A protein surface that mixes hydrocarbon with charged side chains and exposed backbone poses a problem for any partner, which must cover the nonpolar parts without stranding polar groups away from water. The site considered here, on the fatty acid biosynthesis dehydratase FabZ from Flavobacteriales, spread such a mixture over loops, a helix and strands. All structures and outcomes were computed, and none came from an assay.

Target sequence: MEITLPNSDQSFVGSLIPQKAPFVMVGEVSEYSENHVISGFTIKEDNLFVHEGIFQASGLIEHQAQTVALHTGYKYFLLGKESPTGYIGAIKSFEADALPKLGDQLVTEATILNEMLGVTLVEIITKINDTVIAKSQMKTVVK

Starting sequence of the 64-residue minibinder: NKNKPKETEAQAIKILKFVKLKLDQVKSKWRKAGMTKDQWAILEDREAKFETIKESLKEILKNQ

A model of the two together, with the target as the first chain:
């Protein structure tokens, strides 16, 4: 079975993360490398975190966290191994300069800044049309 | 960490209220339709993640 990137097959993308409908907030894995992942996500009317046509900050936090989860899921997919259980995140910082609207296409880049003793510090940047609209740093446990 | 953003207490409260509201809405819909074992497990997991978000926001505010 060949998998190529970018990949927006919902069955494949969903298999990379622990979240289930209606809490899935990523739609595409676009790029992957050892310390980096890029996700895509289109804001749709039926999305749980859309209120009055606006994707709320709570949804952005979830979207960014799930982008980090994509990196781990894709890593273990490539290794042919089951992804580790017990996946915990902490938010170190979060800033949103704008909230996405219906139809906006998010491009989110997560970069691993440091990994020590199974704890990973990740910087996450979300863009719409190449404009940064949100940034965060999160800690994850990757084992 | 230069230019680290700050969260306000009002913004943090708004985020938490919205997450809780949406969790409760899904719970209500699923209960009305008859909740499956898988749906129950999903909601338990989301409640645990809500606590993680809450603790993270408390720590951000503490460091302002």
């Amino acid at each position: 079975m060949e998998i190529t990137l970018p990949n927006s097959d919902q069955s494949f993308v969903g298999s990379l993360i622990p979240q289930k409908a209606p809490f899935v907030m990523v739609g595409e894995v676009s790029e992957y490398s050892e310390n980096h992942v890029i996700s895509g996500f289109t804001i749709k009317e039926d999305n749980l975190f859309v209120h009055e046509g606006i994707f709320q900050a709570s949804g952005l936090i979830e979207h960014q966290a799930q982008t980090v989860a994509l990196h781990t899921g894709y890593k273990y997919f490539l290794l042919g191994k089951e992804s580790p259980t017990g996946y915990i995140g902490a938010i170190k910082s979060f800033e949103a300069d704008a909230l996405p609207k219906l139809g906006d296409q998010l491009v989110t880049e997560a970069t691993i800044l440091n990994e020590m003793l199974g704890v990973t510090l990740v910087e996450i940047i979300t863009k719409i049309n190449d404009t940064v609209i949100a940034k965060s740093q999160m800690k994850t446990v990757v084992k | 960490n230069k230019n680290k953003p700050k969260e306000t207490e009002a913004q943090a409260i708004k985020i938490l209220k919205f997450v809780k509201l949406k969790l409760d809405q899904v719970k209500s819909k699923w209960r009305k339709a008859g909740m499956t074992k898988d749906q129950w497990a999903i909601l338990e997991d989301r409640e645990a993640k809500f606590e993680t978000i809450k603790e993270s926001l408390k720590e951000i505010l503490k460091n302002q």

The binder presented two helices. From the first, Ile15 met the target's helix, while Phe18, Lys22, Leu23, Val26 and Trp30 lay against its loops. From the second, Ile42 and Arg46 shared target Phe23, and Ser56 and Ile60 reached the strand around target Ile91. Each mutant was made from, and compared with, the best design so far, called the template.

The first mutant, Thr8Ser/Glu51Lys/Ile60Met, was predicted to leave the stability of the complex essentially unchanged. Binder positions 8 and 51 had no lasting contact with FabZ before or after, which may be why even a charge reversal was tolerated. Methionine at 60 lay against target Lys92 and Ser93, as isoleucine had, but no longer reached Ile91. The starting design remained the template.

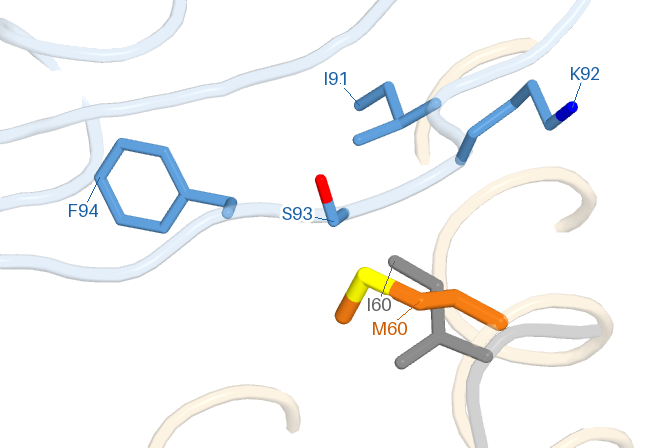
Ile60Met beside target Ile91, Lys92, Ser93 and Phe94, with the old side chain gray, the new one orange and target residues blue. Each close-up shows one of several predicted models, with close polar atoms joined by dashes; the text follows the consensus of the predictions, so the two can differ.

The Phe18Lys/Arg46Asn/Ser56Lys edits hurt predicted binding severely, and the mutant could not be placed reliably on FabZ. In the template, Phe18 had covered target Phe49, His51 and Gln56, Arg46 had formed a salt bridge with target Glu62, and Ser56 had hydrogen-bonded to the backbone of target Ile91. With three kinds of interaction disturbed at once, no single edit could be blamed.

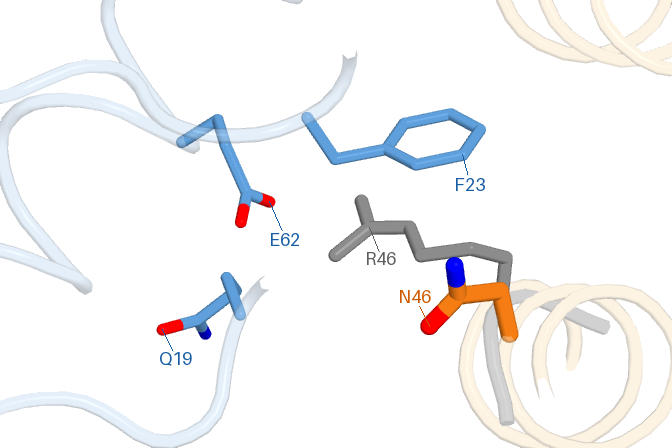
Arg46Asn near target Gln19, Phe23 and Glu62, with the mutant overlaid on the template's pose.

Carrying Asn1His/Pro5Ile/Glu7Ile, the binder was predicted to bind far better than the template. All three edits lay in its N-terminal loop, where none of the original side chains had held steadily to FabZ. Ile7 now rested on target Phe94, Ile5 grazed target Glu95, and His1 stayed free. Replacing a carboxylate with hydrocarbon plausibly suited the aromatic neighbor, although these modest contacts did not establish which edit mattered. The triple mutant became the template.

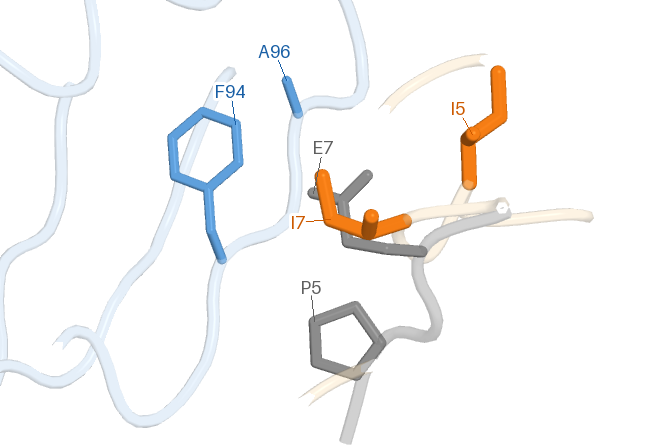
Pro5Ile and Glu7Ile near target Phe94 and Ala96, with the earlier binder overlaid on the new pose.

When the binder took on Lys22Gln, its modelled engagement with the target was greatly impaired. The lysine, on the first helix, had lain across target Leu48 and Phe49 and donated a hydrogen bond to the Leu48 backbone. Glutamine retained only the packing against Leu48. Lysine offers a stretch of hydrocarbon beneath its charge, and a shorter side chain ending in an amide may have been a poor cover for this nonpolar pair. Lys22 was kept.

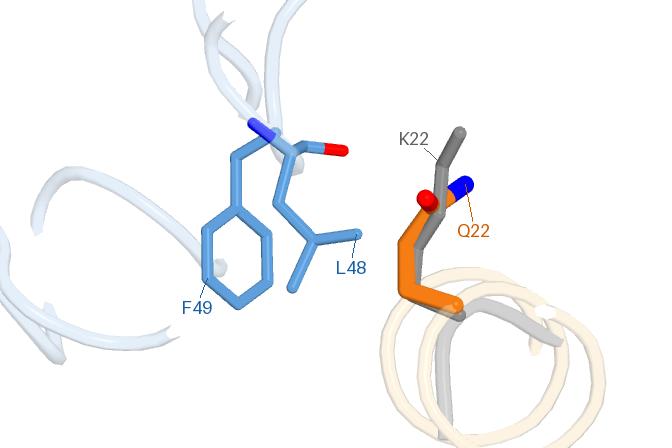
Lys22Gln beside target Leu48 and Phe49.

Edited by Phe18Leu, the binder was expected to bind less strongly. Leucine still touched target Phe49 and Gln56 and picked up Ser58, but it gave up His51, and farther along the helix binder Val26 parted from target Leu48. Hydrophobicity alone thus seemed insufficient at position 18, where a broad, flat ring probably spanned the target loop better than a branched chain.

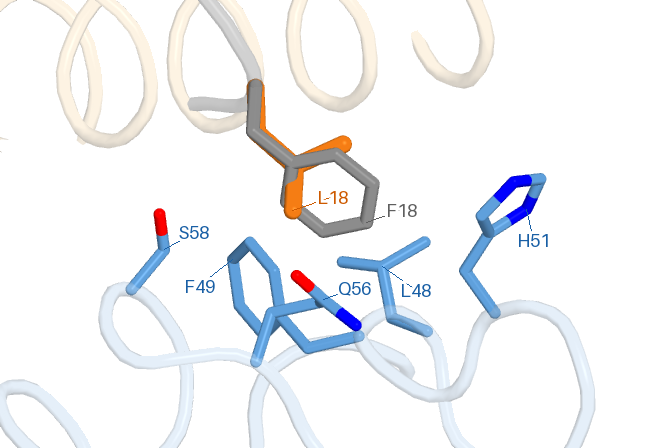
Phe18Leu among target Leu48, Phe49, His51, Gln56 and Ser58.

Ile42Phe was predicted to destabilize the complex greatly. The isoleucine, on the second helix, had fitted against target Lys20 and Phe23, whereas the mutant had no dependable bound arrangement. An aromatic neighbor on the target was evidently no guarantee that a second ring would fit. Excess bulk was a reasonable explanation, though there were no new contacts to confirm it.

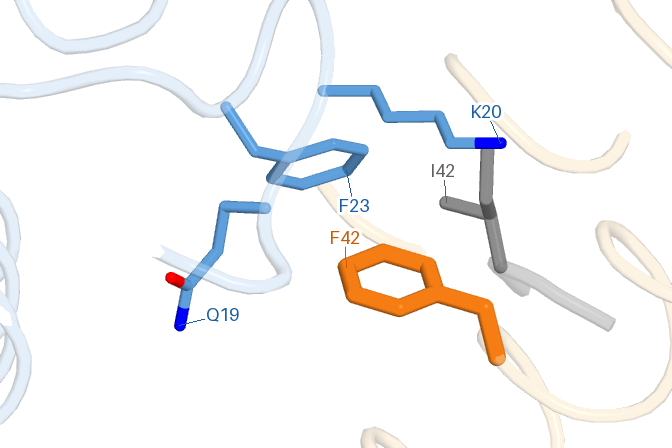
Ile42Phe near target Gln19, Lys20 and Phe23.

The Phe18Gln edit hurt computed binding badly and left the binder's position uncertain. It put a flexible polar amide where the ring had met target Phe49, His51 and Gln56. The order of phenylalanine, then leucine, then glutamine suggested that this patch rewarded both nonpolar surface and aromatic shape, and the template kept Phe18.

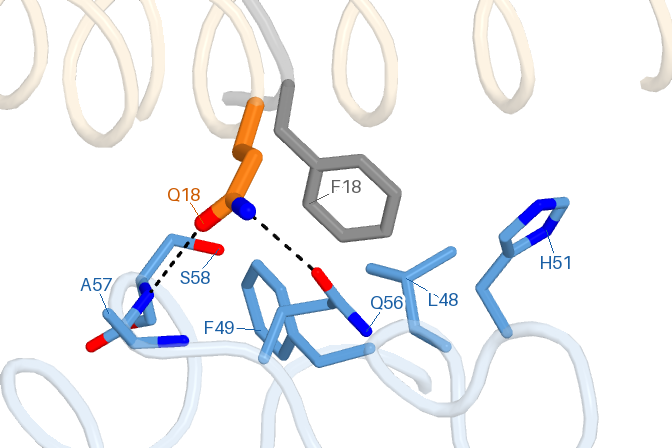
Phe18Gln with surrounding target residues, including Phe49, His51 and Gln56.

With Lys22Thr/Val26Ser/Asp45Met, the binder was predicted to bind far worse than the template, and it shifted on the target. Thr22 lay against target Gln19 and Phe23 instead of Leu48 and Phe49, while Ser26 lost valine's hold on target Pro22, Phe23 and Leu48. Met45 found target Thr85 and Lys143, and Ile5 met target Ala96 and Ala98, forming a backbone hydrogen bond with the former. These additions apparently did not repay the losses along the first helix, where Ile15 also left target Ala57 and Phe18 left target His51 and Gln56.

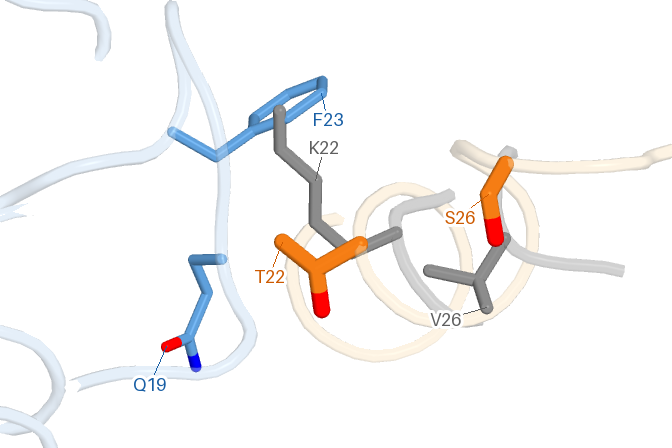
Lys22Thr and Val26Ser near target Gln19 and Phe23, with the earlier binder overlaid on the new pose.

Once the binder took on Lys49Phe, its predicted engagement was greatly enhanced. The lysine, on the second helix, had only brushed target Gln19, but the ring settled against target Ile61, Glu62 and Ile88. Binder Leu23 also gained contact with target Phe23, and binder Ile53 with target Ile61, although Ile7 let go of target Phe94. The likely benefit was that a scarcely used charge had given way to a ring able to shield two target isoleucines from water. This mutant became the template.

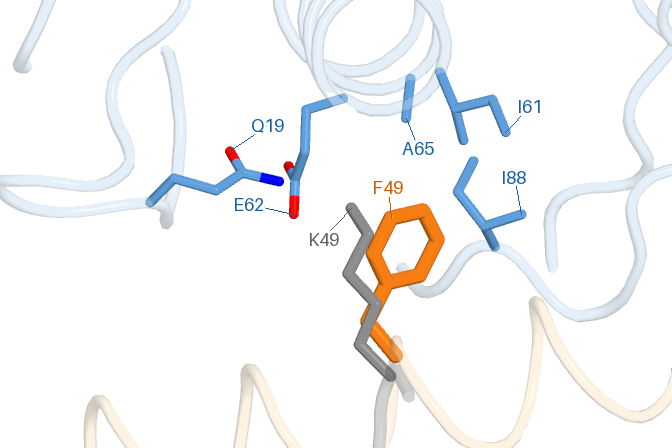
Lys49Phe among target Gln19, Ile61, Glu62, Ala65 and Ile88.

Edited by Ile5Pro/Ile42Thr/Ile60Met, the binder was expected to bind about as strongly as before. Ile5 had by now lain against target Asp97, and the restored proline only skimmed target Glu95. Thr42 kept target Phe23 but lost Lys20, and Met60 covered the same strand residues as isoleucine. Unless opposing effects cancelled, Ile5 was dispensable here and position 42 accepted a smaller branched side chain. The template was retained.

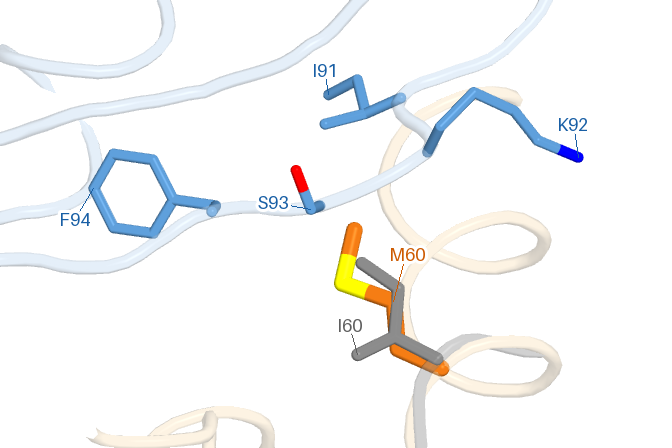
Ile60Met along target Ile91, Lys92, Ser93 and Phe94.

Ile15Lys/Lys22Met/Val26Arg strongly destabilized the modelled complex, for which no trustworthy geometry emerged. Ile15 had sat against target Ala57, Ser58 and Ile61, and Val26 against target Pro22, Phe23 and Leu48. Burying charges on these largely nonpolar patches would probably have been costly, but their effects could not be separated from each other or from the replacement of Lys22.

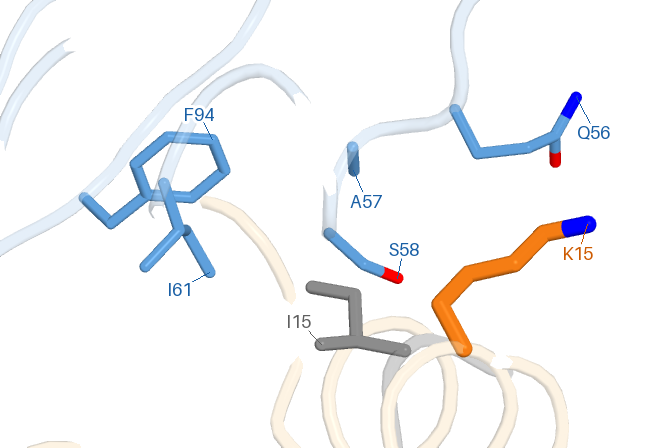
Ile15Lys near target Ala57, Ser58, Ile61 and Phe94, with the mutant overlaid on the template's pose.

The Lys22Val edit was roughly neutral for predicted binding and was not carried forward. Valine could not make the hydrogen bond to the backbone of target Leu48, yet it preserved the packing against both Leu48 and Phe49 of the target. In this template, therefore, neither the charge nor that bond appeared essential. The earlier result with glutamine more plausibly reflected lost nonpolar contact, although the two edits were made on different templates.

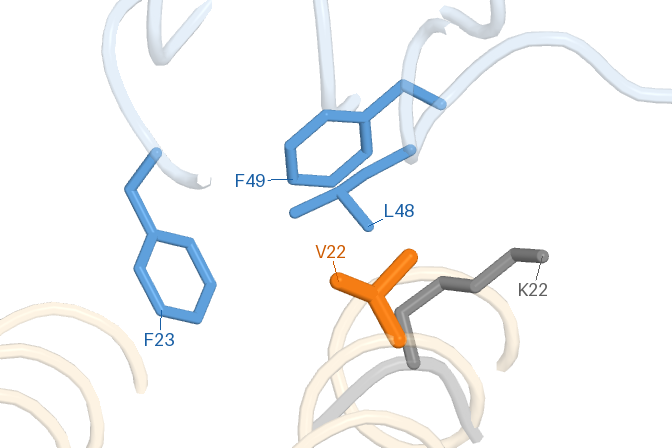
Lys22Val beside target Phe23, Leu48 and Phe49.

Carrying Arg46Val, the binder was predicted to bind worse than the template. Valine stayed against target Phe23, but the salt bridge to target Glu62 was gone, and binder Val26 lost target Pro22. New contacts from binder Ile7, Thr52 and Ile53 to target Phe94, Gly89 and Ile91, respectively, did not compensate. Arginine seemed to serve twice here, packing against the ring while pairing its charge with the carboxylate.

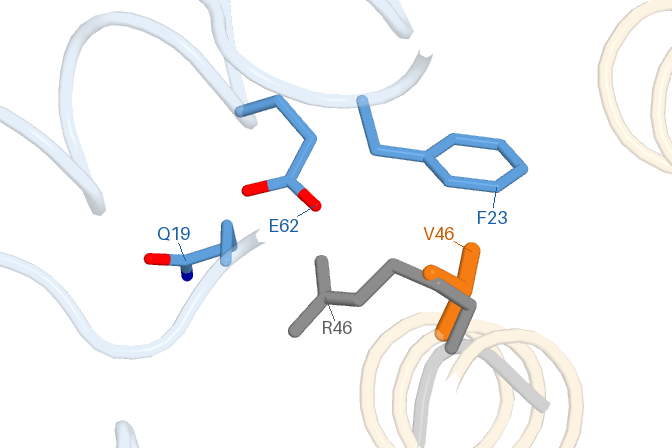
Arg46Val near target Gln19, Phe23 and Glu62.

With Leu23Ile, the binder's modelled engagement was largely preserved. Moving the branch point toward the backbone reduced this first-helix residue's contact with target Phe23 to a glancing one. Binder Val26, Ile42 and Arg46 also bordered that ring, which may have made the loss easy to absorb. Leucine stayed in the template.

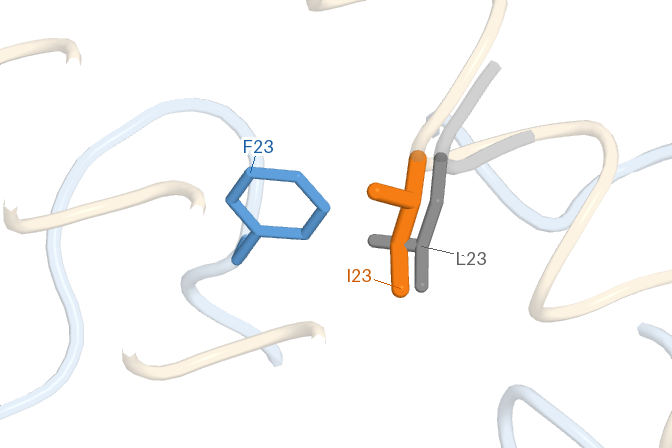
Leu23Ile beside target Phe23.

Edited by Ile15Ser, the binder was expected to bind far less strongly, and its placement on FabZ became unreliable. A small hydroxyl-bearing side chain had replaced the hydrocarbon that covered target Ala57, Ser58 and Ile61. This single edit isolated the importance of position 15, which probably anchored the first helix through nonpolar burial.

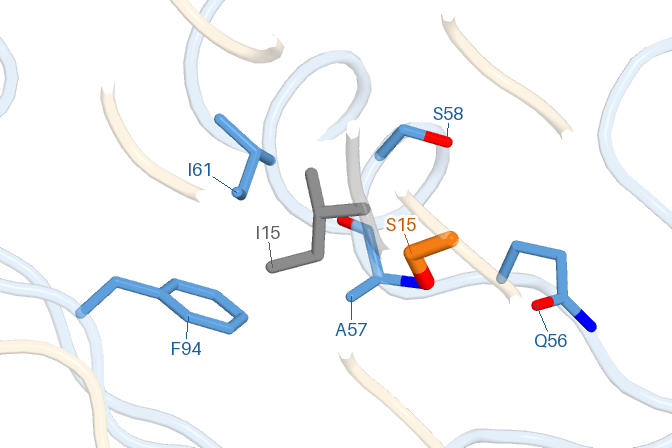
Ile15Ser among target Gln56, Ala57, Ser58, Ile61 and Phe94.

Phe49Tyr in the binder was predicted to destabilize the complex. Tyrosine formed a hydrogen bond with target Glu62 but no longer lay against target Ile61 and Ile88. Binder Ile53 also lost target Ile61, while Thr52 gained target Gly89. Satisfying the hydroxyl may have drawn the ring off its nonpolar seat, at a price that the new bond did not cover. Phenylalanine was kept.

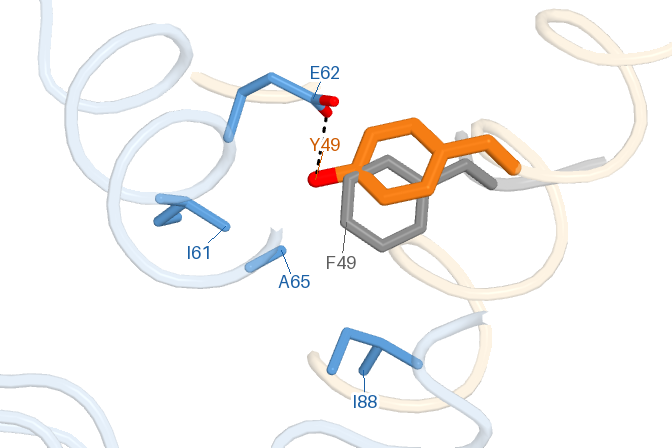
Binder Phe49Tyr near target Ile61, Glu62, Ala65 and Ile88.

The Val19Tyr edit helped predicted binding. From the first helix, valine had reached only target Ser58, whereas tyrosine lay against target Phe49, Ser58 and Glu62 and hydrogen-bonded to Glu62. Binder Arg46 gained target Gln19, and Ile15 ceased to pack against target Ser58. In contrast to tyrosine at binder position 49, this one gained its hydrogen bond while extending its own packing, which probably explained the different result. The mutant became the template.

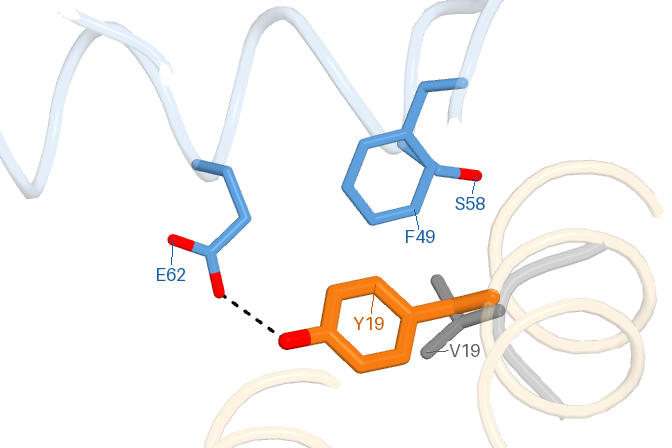
Val19Tyr beside target Phe49, Ser58 and Glu62.

Carrying Lys4His, the binder was predicted to bind much like the template. Neither side chain at this N-terminal loop position made a persistent contact with FabZ, so there was little to gain or lose, and the edit was not kept.

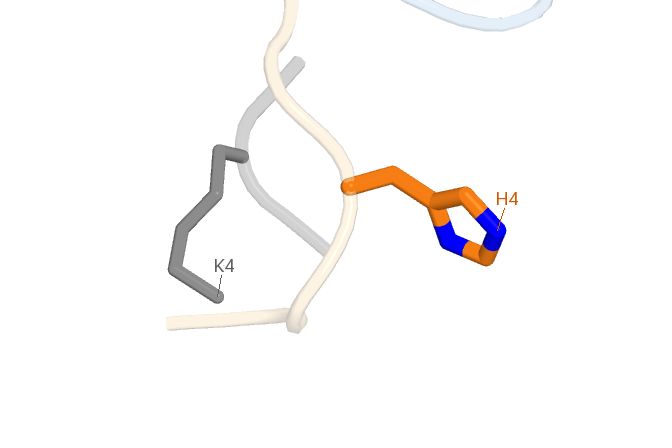
Lys4His, with the earlier binder overlaid on the new pose and no target residue near enough to draw.

The best design of the series was thus Asn1His/Pro5Ile/Glu7Ile/Val19Tyr/Lys49Phe, which ranked far above the start and had a confidently predicted interface.

Its sequence: HKNKIKITEAQAIKILKFYKLKLDQVKSKWRKAGMTKDQWAILEDREAFFETIKESLKEILKNQ

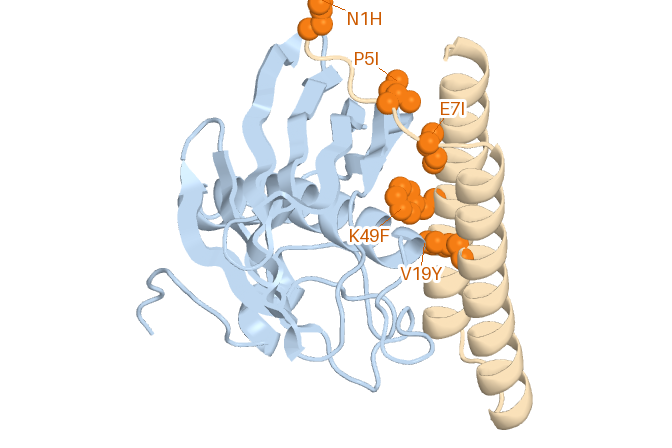
The whole final complex, with the target pale blue, the binder pale orange and side chains that differ from the start as orange spheres.

Taken together, the predictions favored a binder that covered the nonpolar patches of FabZ and supplied polar partners for its Glu62. On the first helix, this meant a substantial aliphatic residue at 15 against target Ala57 and Ile61, phenylalanine at 18 across target Phe49 and His51, and tyrosine at 19 reaching target Glu62. Position 22 called for hydrocarbon against target Leu48 and Phe49, which either lysine or valine provided. On the second helix, the predictions favored a modestly sized branched residue at 42, arginine at 46 for the salt bridge, and phenylalanine at 49 over target Ile61 and Ile88. Valine at 26 and a more hydrophobic N-terminal loop were supported only by combined edits. The features to avoid were polar replacements at 15 and 18, an amide at 22, a bulky ring at 42, and a hydrogen bond at 49 bought at the expense of nonpolar packing.